# Fitting a nanobody to a fibronectin type-III domain

A valine on a beta strand offers a binder both a branched hydrophobic side chain and a backbone to pair with. One lies in this site on the target, a fibronectin type-III domain-containing protein from Saprolegniaceae.

Target sequence: MAVAPPRCVGRTEVSIDMEIDEFSNEVSYVFQYKQPHEKWDDAVAVVAPQPRAILDDLNPTCTYHIRVQATTKATGAVAYSEAVAVDTEVPGCTPSPTCTIL

Starting nanobody: QVKLEESGGGLVQAGGSLRLSCAASERLSSDSAMAWFRQAPGAEREFVAVILLRDDDTYYADSVKGRFTISRDNAKVTVYLQMNNLKREDTAVYFCAVDVDFGGRLGPKYYDYWGQGTQVTVSS

Predicted complex (target, then binder):
Amino acid sequence: MAVAPPRCVGRTEVSIDMEIDEFSNEVSYVFQYKQPHEKWDDAVAVVAPQPRAILDDLNPTCTYHIRVQATTKATGAVAYSEAVAVDTEVPGCTPSPTCTIL
Amino acid sequence: QVKLEESGGGLVQAGGSLRLSCAASERLSSDSAMAWFRQAPGAEREFVAVILLRDDDTYYADSVKGRFTISRDNAKVTVYLQMNNLKREDTAVYFCAVDVDFGGRLGPKYYDYWGQGTQVTVSS
Repeated sequence: MAVAPPRCVGRTEVSIDMEIDEFSNEVSYVFQYKQPHEKWDDAVAVVAPQPRAILDDLNPTCTYHIRVQATTKATGAVAYSEAVAVDTEVPGCTPSPTCTIL
Repeated sequence: QVKLEESGGGLVQAGGSLRLSCAASERLSSDSAMAWFRQAPGAEREFVAVILLRDDDTYYADSVKGRFTISRDNAKVTVYLQMNNLKREDTAVYFCAVDVDFGGRLGPKYYDYWGQGTQVTVSS
């Protein structure tokens, strides 16, 4: 089954706050994130036991590609969302509190 | 303070199996996670596996998927790591760790309590 791309619901210079739409307790979710030139095999994984997660310890003024790996608990079937691109904020600029999908 | 005590390490030939245990000194909340990490000589401590105490959901490092299994007893006091088809690259000190309020992050800095470690040596 298709997995919706995650939504960015906040960001700072060093973090991105992400949300999974249509969250199900019958599915295990893992966020994966990387910079554009990196491979998905090297992406950082963050387990998402709840619909909202904060990706922290990020570099400022960087683009991150973020996707969700979803695994159906009953079957073990794995699906990946499309990736979204999110920029961390630039230090010393007036930040937007709401992310824009690029 | 939660105290963690690992056991079950030892010397084993490549292709063999070991089972590690980690006993916690007190019951942990369902918000907690228990994990195994390992550290080879000269390397940084790396994530191996985690089990979430709310629902027994598990996650593994890619290097151990299909060979290692994390589990726990019904009392939520002891966690196990079954290690099958061991390779020389698995040689390390294995540490049990607890994240009291698990938020999904897997790096060692996010874990609150640590055991002393148990040595696993895979020969030949």

Numbering is sequential along each chain, following no antibody scheme. That valine is target Val47, and the binder's CDR2 and CDR3 loops meet over it. All structures and binding changes here are computed, not measured in the lab. Each trial mutates the working design, the best so far, and is compared with it.

## Trial 1: G107K

Problem: What happens when CDR3's Gly107 becomes a positively charged lysine?

Solution: G107K is predicted to be beneficial and is kept. Glycine has no stable target contact, whereas lysine forms a salt bridge with target Asp57, already the partner of binder Lys109. Binder Tyr110 trades its hydrogen bond to that aspartate for packing against target Asp56. Extra positive charge probably suits this acidic loop.

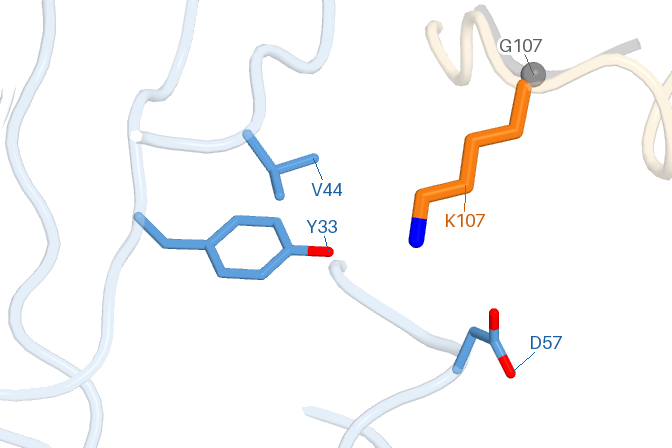
G107K, with the old residue gray, the new one orange, and target Tyr33, Val44 and Asp57 blue. Dashes in these pictures mark polar contacts in a single prediction; the text goes by what most predictions agree on, which may be fewer bonds.

## Trial 2: G103Q

Problem: How does polar glutamine fare in place of CDR3's Gly103?

Solution: Predicted to be advantageous, G103Q joins the working design. Both residues only graze target Val46 and Val47, and binder Asp57 loses its hydrogen bond to target Ser28, so the contacts do not explain the gain.

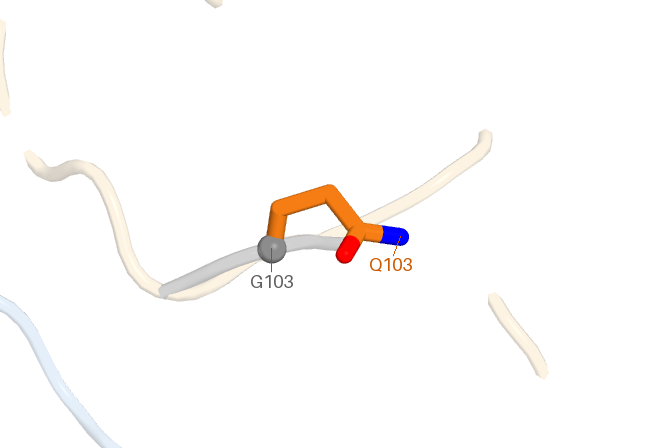
G103Q, with no target residue near enough to draw.

## Trial 3: Y59R

Problem: Can arginine stand in for CDR2's Tyr59?

Solution: Y59R is predicted to be strongly damaging and is dropped. Tyrosine rests against target Ser28, Val30 and Val47, while the variant cannot be placed reliably. A flexible, charged side chain probably covers this largely hydrophobic surface less well than a ring.

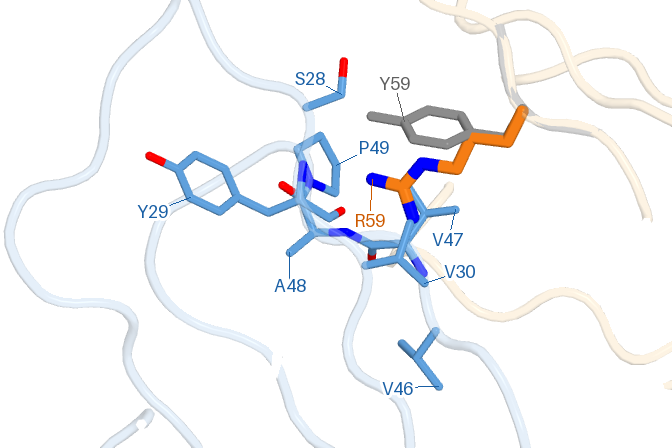
Y59R laid onto the earlier pose, with target residues including Ser28, Val30 and Val47.

## Trial 4: G104P, R105Y, Y110V

Problem: What follows when CDR3 takes proline, tyrosine and valine together?

Solution: The combination is predicted to be severely deleterious and is discarded. In the working design, Gly104 hydrogen-bonds backbone to backbone with target Val47, while target Asp56 receives a salt bridge from Arg105 and a hydrogen bond from Tyr110. The variant has no dependable pose. Proline lacks a backbone NH, but blame cannot be assigned to one mutation.

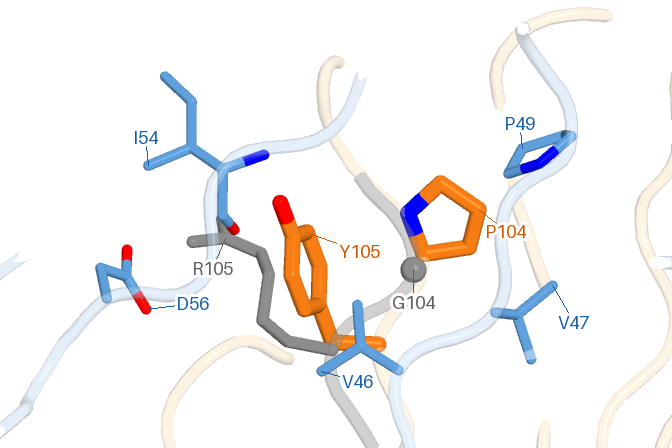
R105Y and G104P laid onto the earlier pose, with target residues including Val47 and Asp56.

## Trial 5: G104T

Problem: What does threonine alone do at binder position 104?

Solution: G104T is predicted to be highly damaging, so glycine stays. No credible pose remains, although threonine could in principle make glycine's backbone bond to target Val47. Pairing here may require glycine's small size or unusual backbone angles.

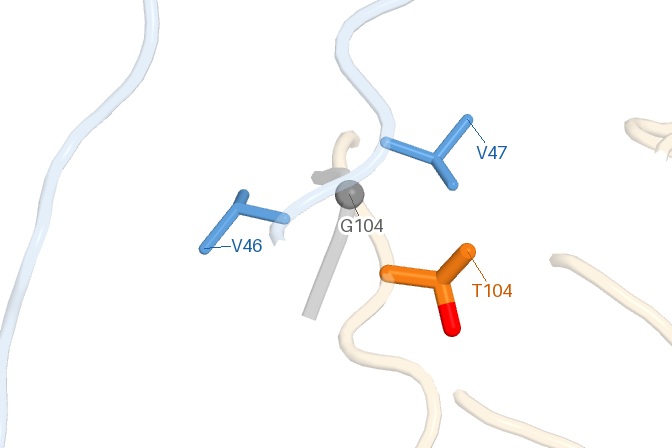
G104T beside target Val46 and Val47.

## Trial 6: D57N, Q103H, Y110N

Problem: How do two asparagines and a histidine, spread across CDR2 and CDR3, affect the binder?

Solution: The set is predicted to be strongly deleterious and is rejected. Binder Asp57's salt bridge with target Lys73 dwindles to a glancing contact. Asn110 loses tyrosine's hold on target Asp56, and binder Leu106 leaves target Ala45. His103, like glutamine, merely brushes the target. These losses plausibly add up.

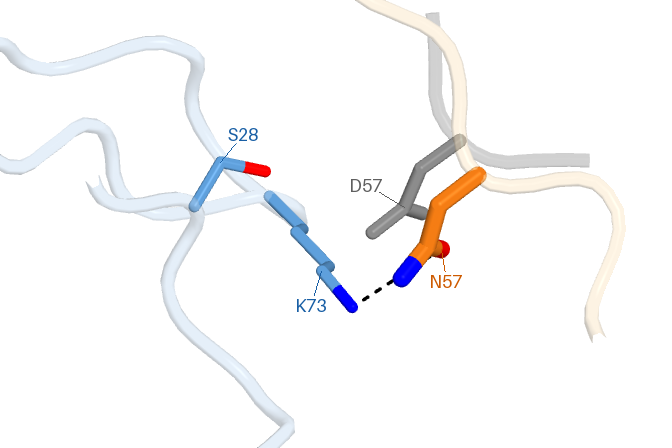
Binder D57N with target Ser28 and Lys73.

## Trial 7: D57E, G104I, R105Y

Problem: What comes of a longer acid in CDR2, with isoleucine and tyrosine in CDR3?

Solution: This variant, predicted to be severely damaging, is set aside. The original residues engage target Lys73, Val47 and Asp56 respectively, and their replacements cannot be located with confidence. Losing Gly104 might suffice, though this trial does not isolate it.

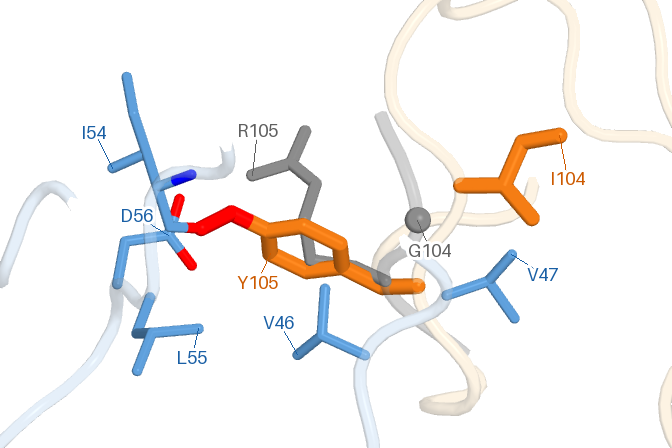
R105Y and G104I with target residues including Val47, Ile54 and Asp56.

## Trial 8: F102L, G104L, R105A

Problem: How does CDR3 respond to two leucines and an alanine?

Solution: The trio is predicted to be highly deleterious and goes no further. It replaces Phe102's ring and Gly104, both on target Val47, and removes the charge facing target Asp56. With no trustworthy pose, it suggests that aliphatic side chains do not automatically suit a hydrophobic strand.

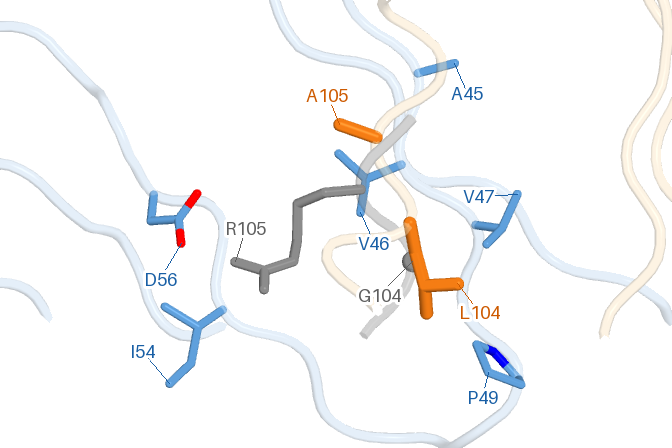
G104L and R105A with target residues including Val46, Val47 and Asp56.

## Trial 9: Y111F

Problem: Does the hydroxyl of CDR3's Tyr111 matter?

Solution: Removing it is predicted to be neutral, and the working design stands. Neither ring holds a lasting target contact, so the hydroxyl probably has little interface role.

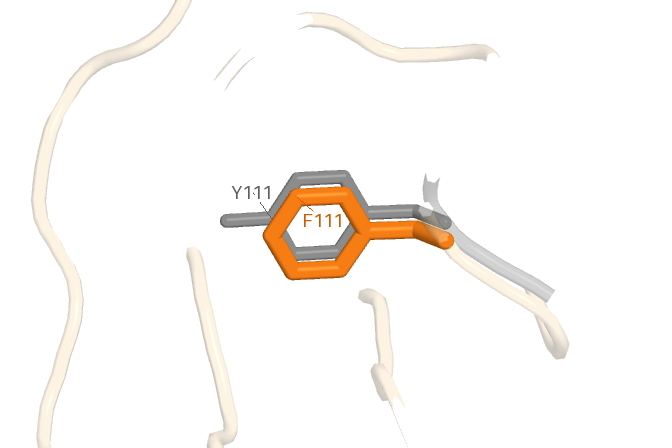
Y111F, with no target residue within drawing range.

## Trial 10: R54S

Problem: What if CDR2's Arg54 shrinks to an uncharged serine?

Solution: R54S is predicted to be tolerated, without gain, and is not adopted. Neither residue engages the target steadily, a reminder that CDR residues need not belong to the interface.

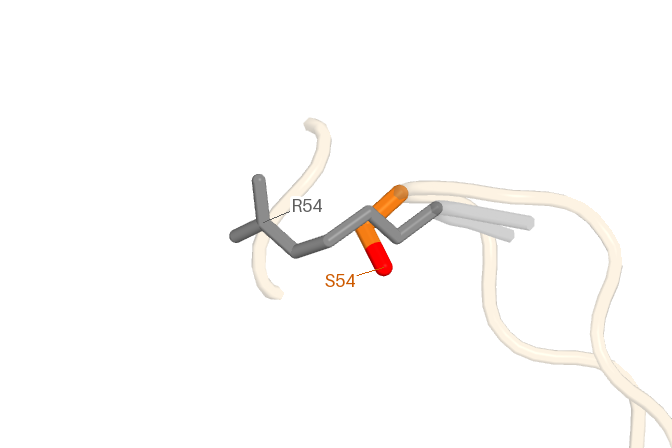
R54S, with no target residue close enough to show.

## Trial 11: R105T

Problem: What if CDR3's Arg105 shrinks to an uncharged threonine?

Solution: R105T is predicted to be strongly damaging, so arginine stays. The salt bridge with target Asp56 gives way to packing against target Val46, apparently a poor exchange in this setting.

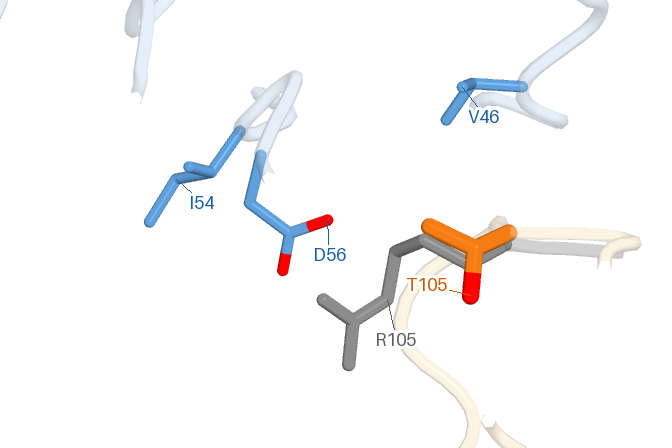
R105T with target Val46, Ile54 and Asp56.

## Trial 12: L52R

Problem: How does arginine compare with CDR2's hydrophobic Leu52?

Solution: Predicted to be severely deleterious, L52R is dropped. Arginine retains leucine's packing against target Pro49 and adds a hydrogen bond to its backbone. However, binder Tyr59 leaves target Ser28, and binder Leu106 leaves target Ala45. Accommodating the long, charged side chain may unsettle the wider fit.

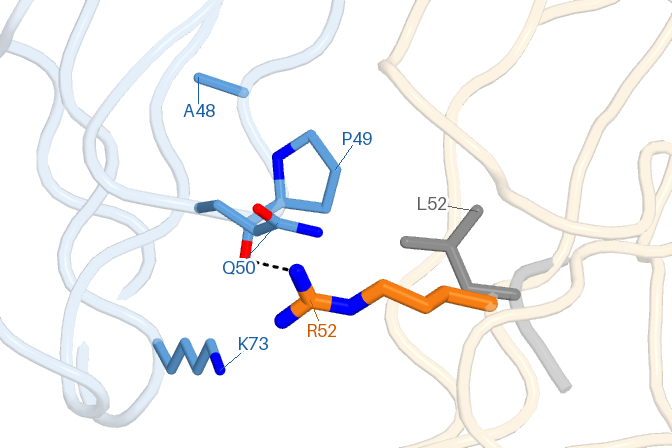
L52R with target Ala48, Pro49, Gln50 and Lys73.

## Trial 13: Y110F

Problem: Does the hydroxyl of CDR3's Tyr110 matter?

Solution: Y110F is predicted to be neutral and is not carried forward. Tyrosine packs against and hydrogen-bonds to target Asp56, whereas phenylalanine only skims target Asp56 and Asp57. The hydrogen bond seems dispensable, at least while a ring remains.

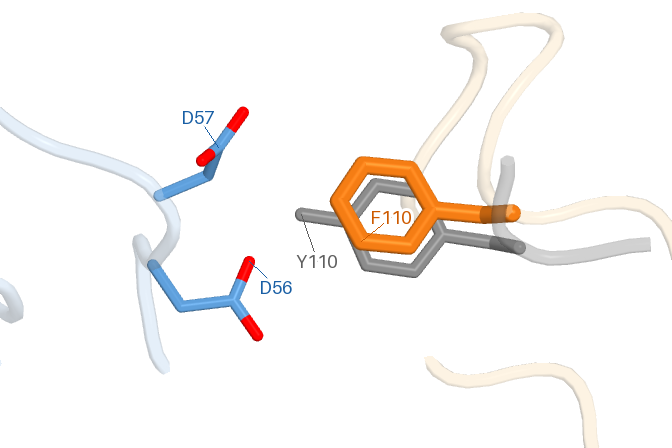
Y110F beside target Asp56 and Asp57.

## Trial 14: D55R, R105G, Y111F

Problem: What results from reversing a CDR2 charge while CDR3 takes glycine and phenylalanine?

Solution: The combination is predicted to be advantageous, and all three mutations are kept. Asp55, which initially paired with target Lys73, has no stable contact by this stage. Arg55 lies against target Phe23 and hydrogen-bonds to target Asn25 and the backbones of Ser24 and Val27. Its own backbone bonds to target Lys73, although their positive charges sit close together.

Gly105 gives up the salt bridge with target Asp56 and just brushes Val46, while Phe111 remains unengaged. The pose shifts: binder Leu52 gains target Val47, binder Asp57 settles against target Ser28, and binder Tyr59 exchanges that serine for target Ala45. Arg55's network may offset the lost bridge, or glycine may free the loop as threonine cannot, but neither mutation is tested alone.

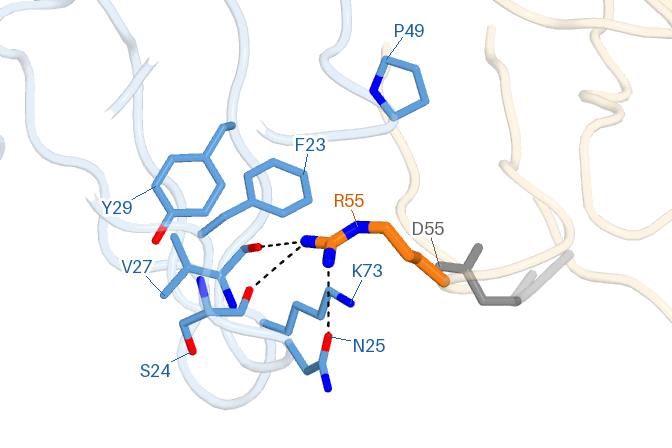
D55R with target residues including Phe23, Ser24, Asn25, Val27 and Lys73.

## Trial 15: Y59D, G104L, L106F

Problem: What happens with aspartate in CDR2 and two larger hydrophobic residues in CDR3?

Solution: Together they are predicted to be highly damaging and are discarded. All three original residues touch target Val47, with Tyr59 also covering target Val30 and Ala45. The variant finds no convincing pose, perhaps because it brings both charge and bulk to this nonpolar patch.

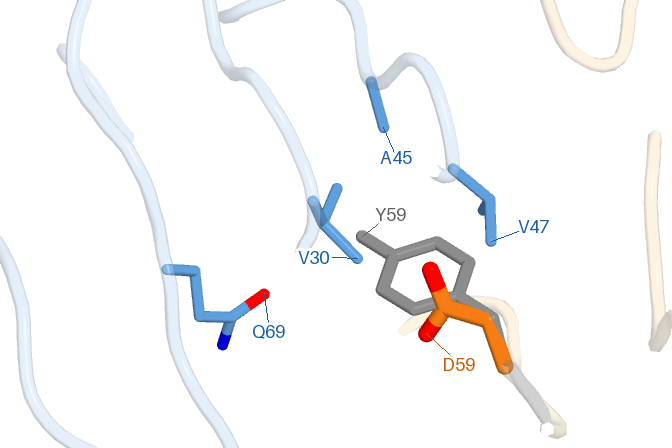
Y59D laid onto the earlier pose, with target Val30, Ala45, Val47 and Gln69.

## Trial 16: Q103E

Problem: How does a negative charge fare at CDR3 position 103?

Solution: Q103E is predicted to be tolerated but no better, so glutamine stays. Both residues make only light contacts, including target Val46 and Pro49, which probably leaves the charge exposed to water.

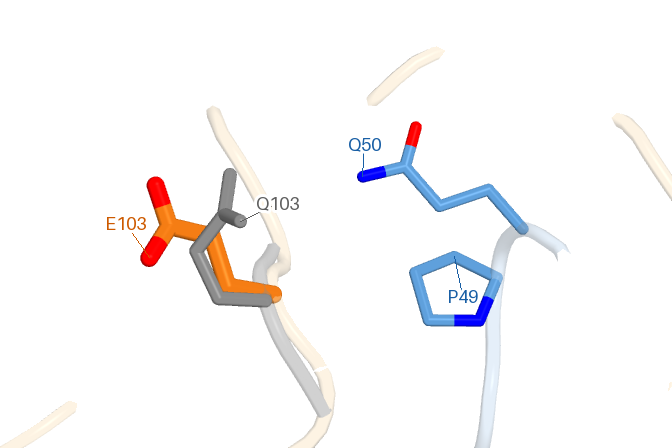
Q103E near target Pro49 and Gln50.

## Trial 17: G104E

Problem: And how does glutamate fare one position along?

Solution: G104E is predicted to be strongly deleterious and is rejected. Glycine pairs with the backbone of target Val47, while the variant has no reliable placement. Since uncharged threonine fares similarly, crowding or backbone geometry is a likelier cause than charge alone.

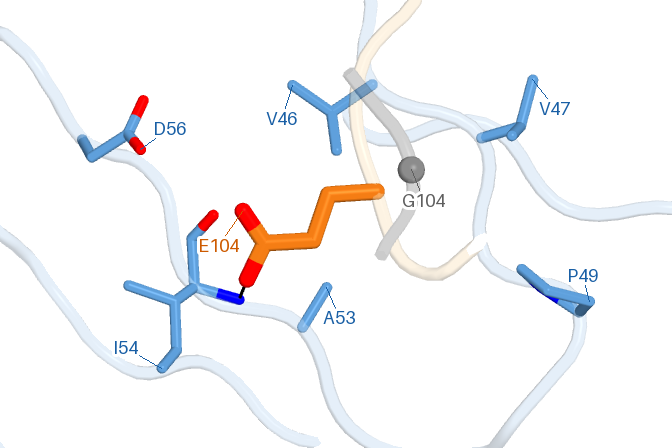
G104E with target residues including Val46, Val47 and Asp56.

## Trial 18: L52I, G104R, Y110F

Problem: What do isoleucine in CDR2 and arginine and phenylalanine in CDR3 do together?

Solution: They are predicted to be severely damaging, and the working design stands. Leu52 ordinarily covers target Val47 and Pro49, Gly104 pairs with that valine, and Tyr110 holds target Asp56. The variant's pose is unresolved. Earlier single mutations point toward G104R rather than Y110F, though L52I may contribute.

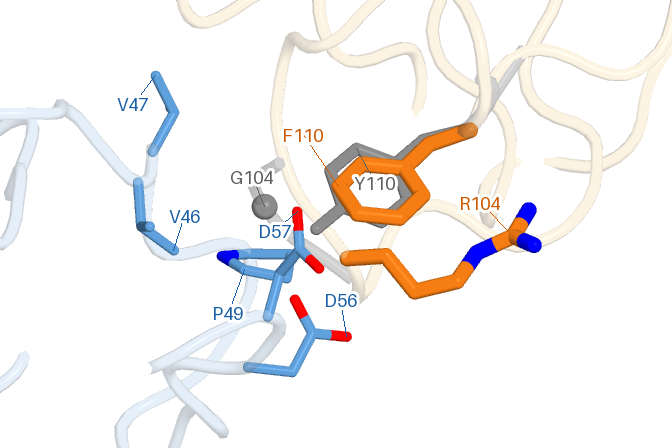
G104R and Y110F laid onto the earlier pose, with target residues including Val47, Asp56 and Asp57.

## The final design: D55R, G103Q, R105G, G107K, Y111F

The best design comes from trial 14, with a confidently modelled interface and far better predicted binding than the start.

Final sequence: QVKLEESGGGLVQAGGSLRLSCAASERLSSDSAMAWFRQAPGAEREFVAVILLRRDDTYYADSVKGRFTISRDNAKVTVYLQMNNLKREDTAVYFCAVDVDFQGGLKPKYFDYWGQGTQVTVSS

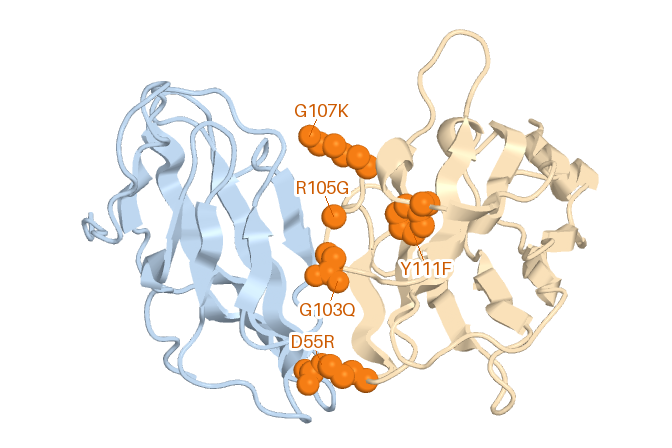
The final complex, with the target pale blue, the binder pale orange and the mutated side chains as orange spheres.

## What does this target want?

The predictions favor hydrophobic cover around target Val47, supplied by binder Leu52, Tyr59, Phe102 and Leu106, with Gly104 pairing to its backbone. At the acidic loop, they favor binder Lys107 and Lys109 facing target Asp57, and probably an aromatic ring at 110 beside target Asp56. On the other flank, they favor binder Asp57 against target Lys73, with Arg55 reaching the target stretch from Phe23 to Val27. Arg55 is supported only in company with Gly105 and Phe111.

Binder positions 54 and 111 appear permissive, and 103 accepts glutamine or glutamate. The predictions argue against replacing Gly104, placing charge at 52 or 59, and giving up the Arg105 salt bridge without gaining contacts elsewhere.